The surface this binder covered on its target, a FadR/GntR family transcriptional regulator from Streptomyces, consisted of parts of two helices and the loop and strand between them. It mixed exposed hydrophobic side chains with charged ones. The binder was a 123-residue nanobody, numbered here sequentially rather than by an antibody scheme. Every structure and outcome below was computed, and none was checked by experiment.

Target sequence: MNSEHNRGNGTGNGESKHHSVLDTLGLEITSGVLEEGRVLTLDTIQERFDVSRTVARETMRLLESKGLVVSRRRVGITVRPTASWQVYDPT

Starting nanobody: QVQLVESGGGLVQAGGSLRLSCAASGATFSRIAMTWFRQAPGKEREFVAAVSRRGSFITYLPSVKGRFTISRDNAKNTVYLQMSSLKPEDTAVYYCGGSRGGLTYPYYPPDYWGQGTQVTVSS

In the starting model, the nanobody's CDR2 gathered around target E47 and rested F57 against target L34, L40 and R48. Framework residues F47 and P62 covered target V33, while CDR3 reached target R48, F49 and the helix running from S20 to L27. Each mutant was made from the best design so far and compared with it.

The first mutant was R53L+G102Q, and the predicted call was worse. Binder R53 in CDR2 had formed a salt bridge with target D50, which leucine cannot make, and G102 in CDR3 had only grazed target R48 and F49. The mutant had no reliable placement, so the lost charge and the added bulk both remained suspects.

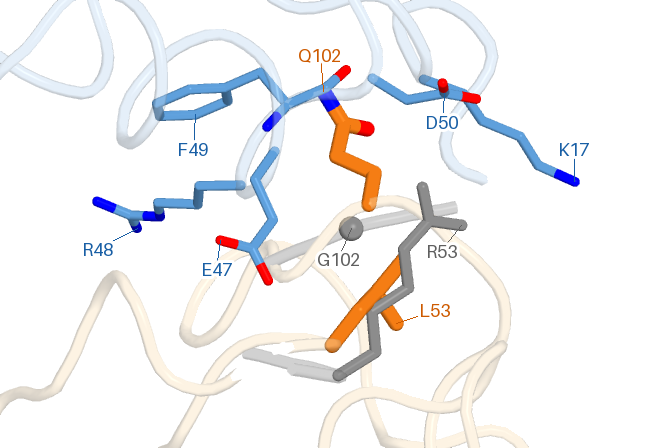
R53L+G102Q near target E47, R48, F49 and D50, with old side chains in gray, new ones in orange and target residues in blue. Each close-up shows one of several predicted models, with close polar atoms joined by dashes; a bond that most other predictions lack is treated as absent in the text.

Relative to the starting design, S52R+R54K+I58L made the nanobody a poorer predicted binder. In CDR2, S52 and the backbone of R54 had hydrogen-bonded to target E47, and the backbone of I58 to target R38. Arginine near a glutamate sounds attractive, but it needs much more room than serine. No convincing complex emerged to show which substitution mattered.

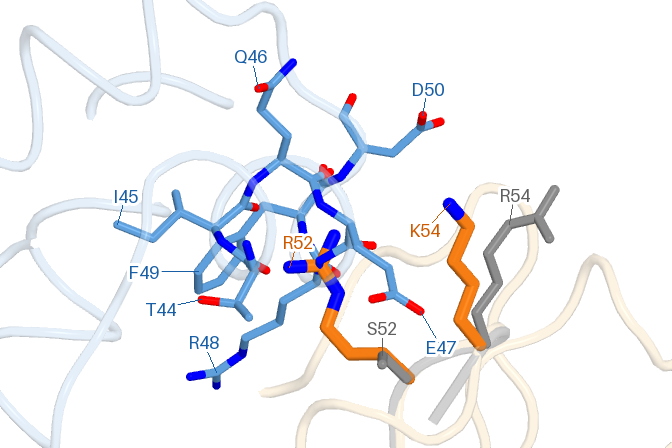
S52R and R54K beside target T44, E47 and R48.

Next came S52Y+P106L+Y107R, and predicted affinity improved. The nanobody shifted, and its position 52 traded serine's hydrogen bond to target E47 for a tyrosine that both hydrogen-bonded to target R48 and lay against it. In CDR3, P106 had made no lasting contact, whereas L106 met target L27, E28 and V33, a largely hydrophobic spot suited to leucine. R107 kept only target L27 from the tyrosine's broader footprint on that helix.

Elsewhere, binder S56 lost its bond to target E47. Binder L103 gave up its backbone bonds to target R48 and settled against target S20 and F49, while G102 picked up a backbone bond to that arginine. No single substitution could take the credit, and all three were carried forward.

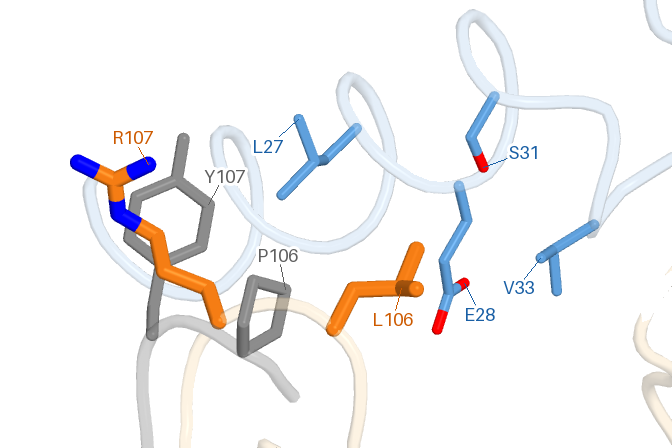
P106L and Y107R beside target L27, E28, S31 and V33.

When Y108L was applied, binding was expected to weaken sharply. In the shifted pose, this CDR3 tyrosine only brushed target S20, D23 and T24, yet the leucine version could not be placed with confidence. Such light contacts did not explain the drop, although the ring may have supported the loop's shape.

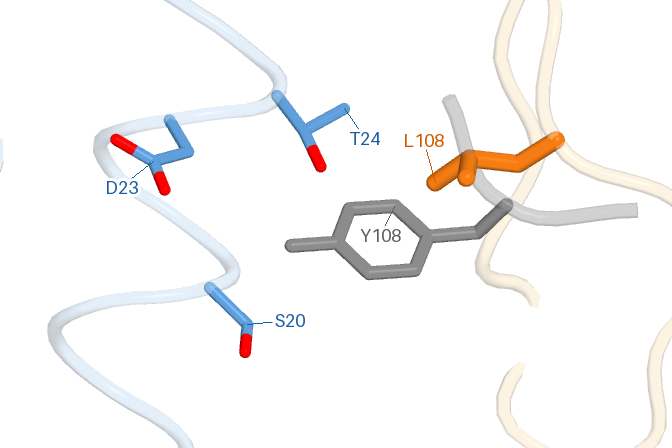
Y108L near target S20, D23 and T24.

With G55T+Y105G, predicted binding went up a great deal. Neither position, 55 in CDR2 or 105 in CDR3, held a steady target contact before or after. The gain appeared at binder G102, which added a backbone-to-backbone hydrogen bond with target R48. A flexible glycine at 105 may have let CDR3 settle more closely, but it was never tested apart from T55. Both stayed in the best design so far.

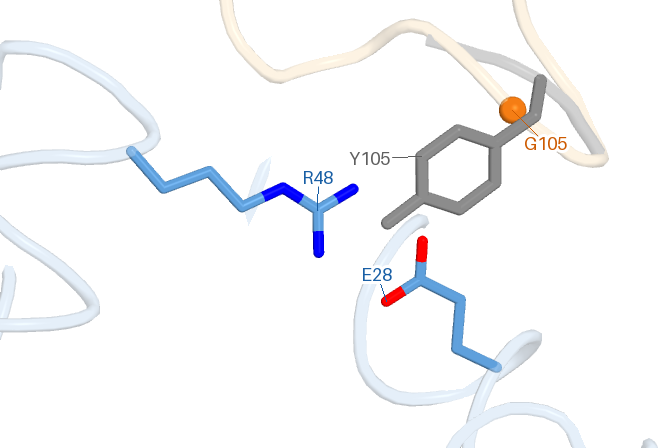
Y105G with target E28 and R48.

For T59I alone, the predicted call was far worse. Binder T59 in CDR2 had rested on target V33, so a more hydrophobic residue might have seemed a natural fit, but the model found no dependable pose. Isoleucine is larger and lacks the hydroxyl, which suggests that this site needed threonine's compactness, its polarity or both.

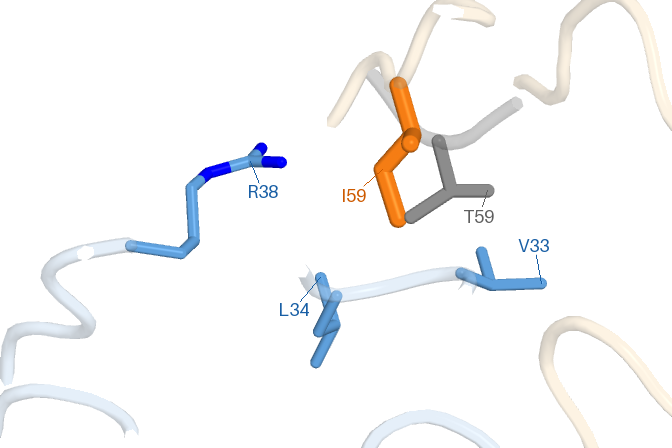
T59I beside target V33, L34 and R38.

Against the best design so far, R31T+R53N+T59I gave a much poorer predicted binder. R31 in CDR1 had no regular target contact, R53 by now lay against target E47, and T59 covered target V33. The docking became uncertain. Because T59I had been so costly alone, this mutant said little about the other two substitutions.

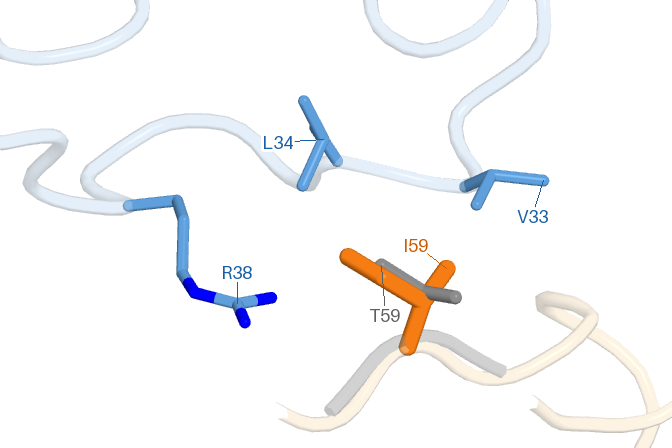
T59I with target V33, L34 and R38.

Then came T59I+G102N+T104R, and predicted affinity fell steeply. Besides altering the contact with target V33, it replaced the glycine whose backbone held target R48 and put a long, positive side chain at CDR3 position 104, where threonine had skimmed target E28 and R48. There was no trustworthy pose, and T59I again obscured what the others did.

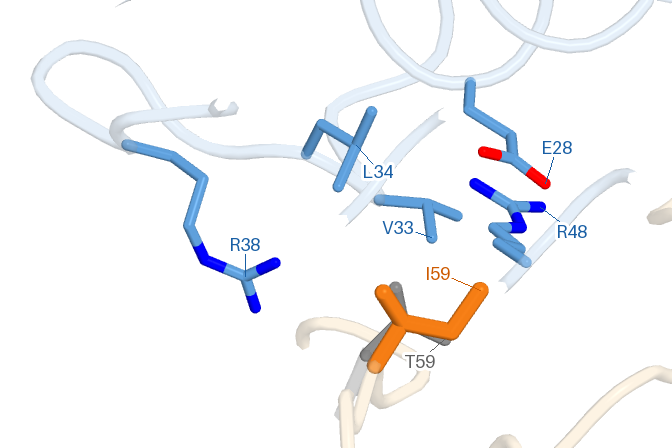
T59I among target E28, V33, L34, R38 and R48.

With Y52W+G101R+G102L applied, the interaction was expected to become much weaker. All three binder positions bordered target R48: Y52 and G102 hydrogen-bonded to it, and G101 touched it lightly. Tryptophan removed the tyrosine hydroxyl, and two glycines acquired large side chains. Crowding was a plausible cause, though no well-defined complex was available to confirm it.

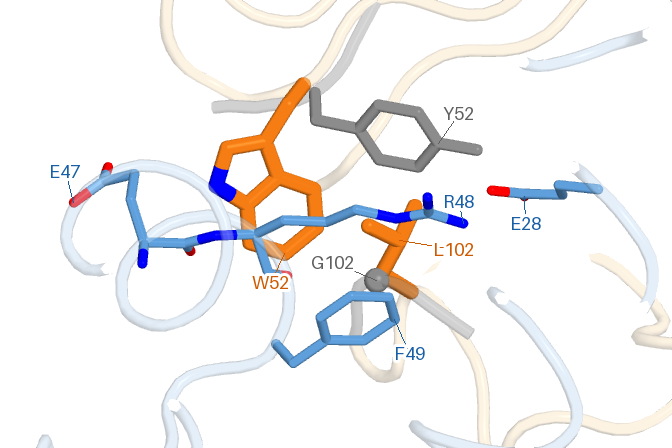
Y52W and G102L around target E47, R48 and F49.

Making R53N+G102N sent predicted binding far down. The pose moved, and binder N53 lost the contact that arginine had made with target E47. N102 lay against target R48 and hydrogen-bonded to its backbone, but the bonds made by the glycine's own backbone were gone. A side-chain bond was apparently a poor replacement, although the change at 53 could also have contributed.

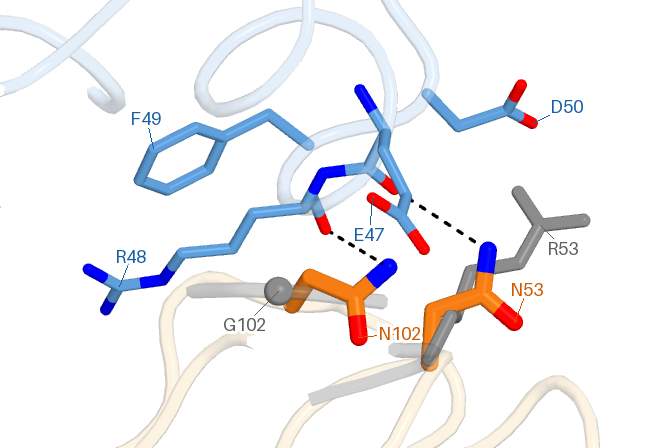
R53N+G102N beside target E47, R48, F49 and D50.

For Y52Q+T104W+R107N, the predicted verdict was far worse. Glutamine removed the ring that lay on target R48, and tryptophan added bulk at a position that scarcely met the target. Binder R107 had by this stage formed a salt bridge with target D23, which neutral asparagine could not preserve. With the placement unresolved, the blame could not be divided.

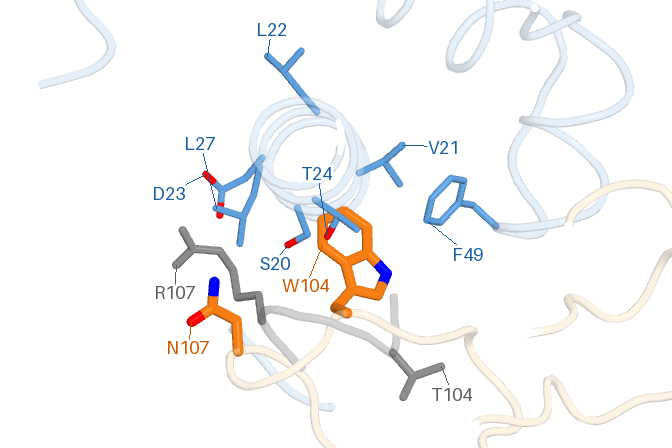
T104W and R107N near target S20, D23, T24, L27 and F49.

Compared with the best design so far, R53Y+G102V+L103Y was predicted to be a much poorer binder. R53 had touched target E47, G102 had bonded to target R48, and L103 had nestled against target S20, V21 and F49. Branched valine restricts the backbone, and tyrosine might have overfilled the leucine's site. Both ideas remained guesses, since no credible pose was found.

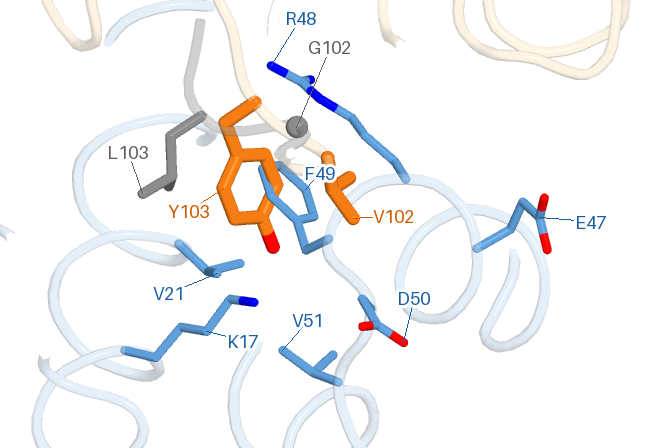
G102V and L103Y near target V21, R48 and F49.

The next mutant was T59I+G102N, and modelled affinity worsened greatly. It disturbed both the threonine on target V33 and the glycine on target R48, and the nanobody again lacked a clear docking position. Leaving binder T104 intact was therefore not enough to rescue this pair.

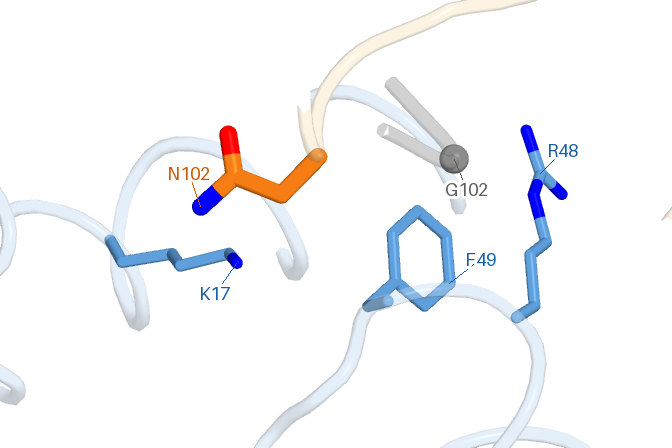
G102N with target K17, R48 and F49.

When T104R was applied alone, binding was expected to weaken considerably. The threonine had made only glancing contacts, and the new arginine gained a backbone hydrogen bond to target R48. However, binder G102 lost both of its bonds to that residue. The arginine seemed to have displaced a more valuable interaction two positions away.

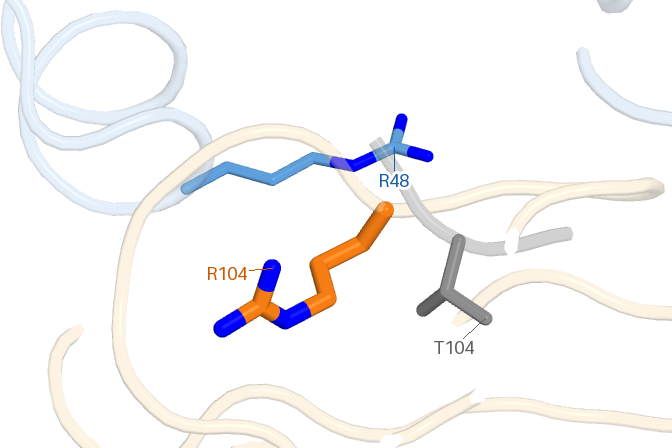
T104R beside target R48.

With F57Y+L106R+R107E, predicted binding went down heavily. Binder F57 had sat against target L34, L40 and R48, and L106 against target L27, E28 and V33. The substitutions brought a hydroxyl and a charge into these largely hydrophobic sites, and reversed the charge facing target D23. Any of them could have hurt, and the modelling gave no firm pose to distinguish them.

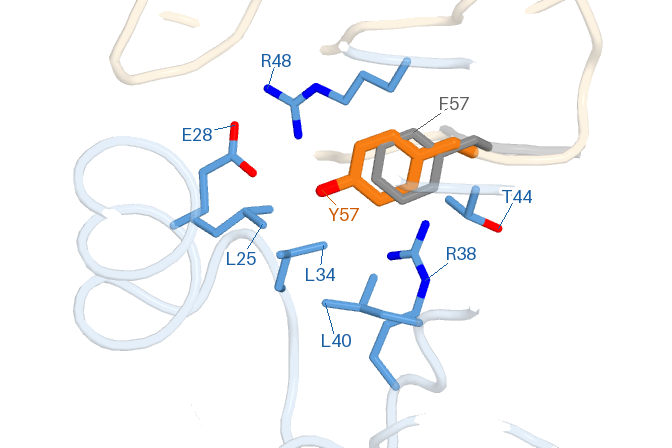
F57Y among target L34, R38, L40, T44 and R48.

For I32L, the predicted call was better. This CDR1 position had no stable contact with the target as either isoleucine or leucine, so the interface did not explain the gain. Leucine may have fitted better within the nanobody and helped support its binding loops. It was kept in the best design so far.

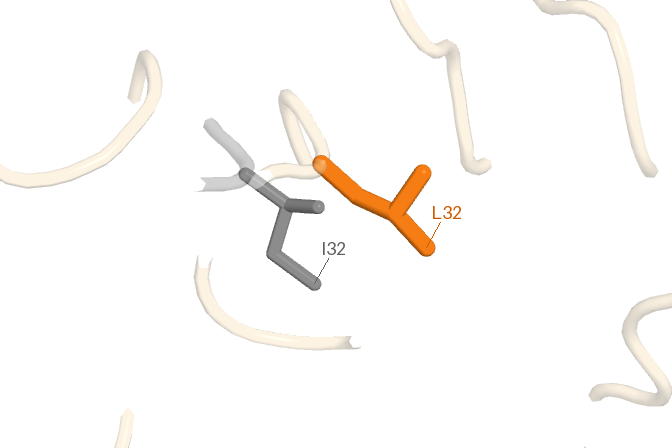
I32L, with no target residue close enough to be drawn.

Relative to that design, G102N alone made a far poorer predicted binder. Asparagine again leaned on target R48 and hydrogen-bonded to its backbone, in place of the glycine's two backbone bonds. This isolated the cost of the substitution. Every mutant that replaced binder G102 had lost ground, consistent with a need for glycine's small size or backbone freedom.

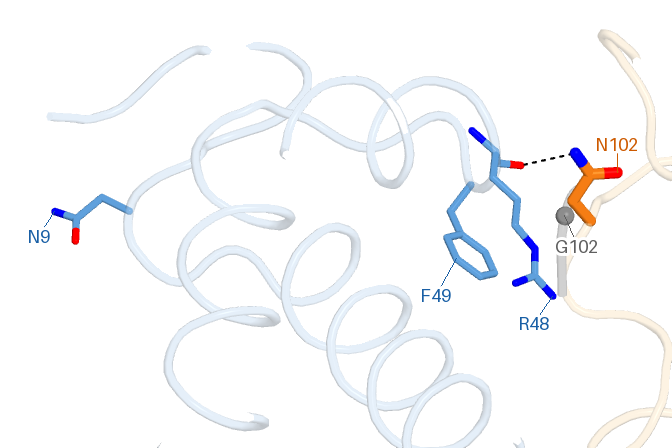
G102N near target N9, R48 and F49.

T104R was then tried on the design carrying L32, and predicted affinity dropped sharply. Where threonine had grazed target R48, arginine made only faint contacts with target S20, T24, E28 and F49. Binder G102 again lost both bonds to target R48, and L103 also let go of target F49. The arginine's contacts differed between the two backgrounds, but the disruption at G102 recurred.

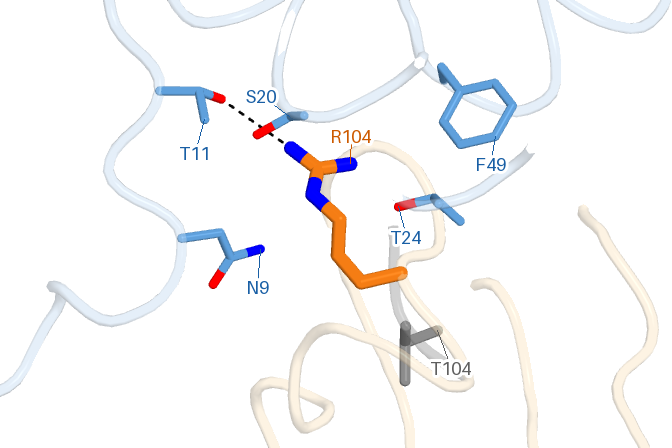
T104R near target S20, T24 and F49.

Once Y52E+T104N+L106F was applied, binding was expected to weaken. Binder E52 still touched target R48, but it lacked the tyrosine's hydrogen bond and put a negative charge near target E47. N104 stayed marginal, and F106 met the same three target residues as leucine had. The pose shifted, G102 lost its bonds to target R48, and L103 left target S20. Charge repulsion may have contributed, but it was not isolated.

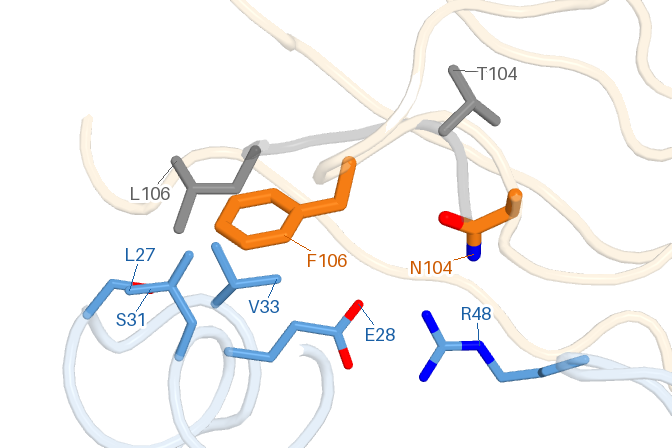
T104N and L106F near target L27, E28, S31, V33 and R48.

The best design overall thus carried I32L+S52Y+G55T+Y105G+P106L+Y107R. It was predicted to bind far better than the starting nanobody, although confidence in its modelled interface was only moderate.

Final sequence: QVQLVESGGGLVQAGGSLRLSCAASGATFSRLAMTWFRQAPGKEREFVAAVYRRTSFITYLPSVKGRFTISRDNAKNTVYLQMSSLKPEDTAVYYCGGSRGGLTGLRYPPDYWGQGTQVTVSS

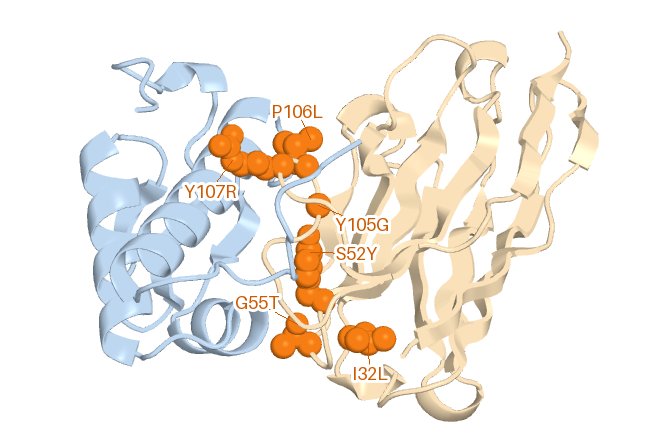
The whole final complex, with the target in pale blue, the binder in pale orange and side chains that differ from the start as orange spheres.

Taken together, the predictions favored a binder built around target R48, with tyrosine at binder position 52 to lie against it and hydrogen-bond to it, and glycine at 102 to engage it through the backbone. They also favored nonpolar cover on either side: binder F57 on target L34 and L40, L103 on target V21 and F49, and L106 on target L27 and V33. Binder F47, P62 and a compact threonine at 59 completed the cover over target V33. Around the edges, binder R107 and K65 paired with target D23 and E35, the backbone of I58 bonded to target R38, and T55 rested on target E47. Several of these preferences rested only on combined substitutions or on contacts never varied.

The clearest things to avoid, each predicted to be costly alone, were isoleucine at binder position 59, asparagine at 102, arginine at 104 and leucine at 108. A negative charge facing target E47 or D23 was also suspect, on weaker evidence. Residues with little or no target contact deserved care too, since the predictions favored leucine at 32 and a CDR3 that kept its backbone against target R48.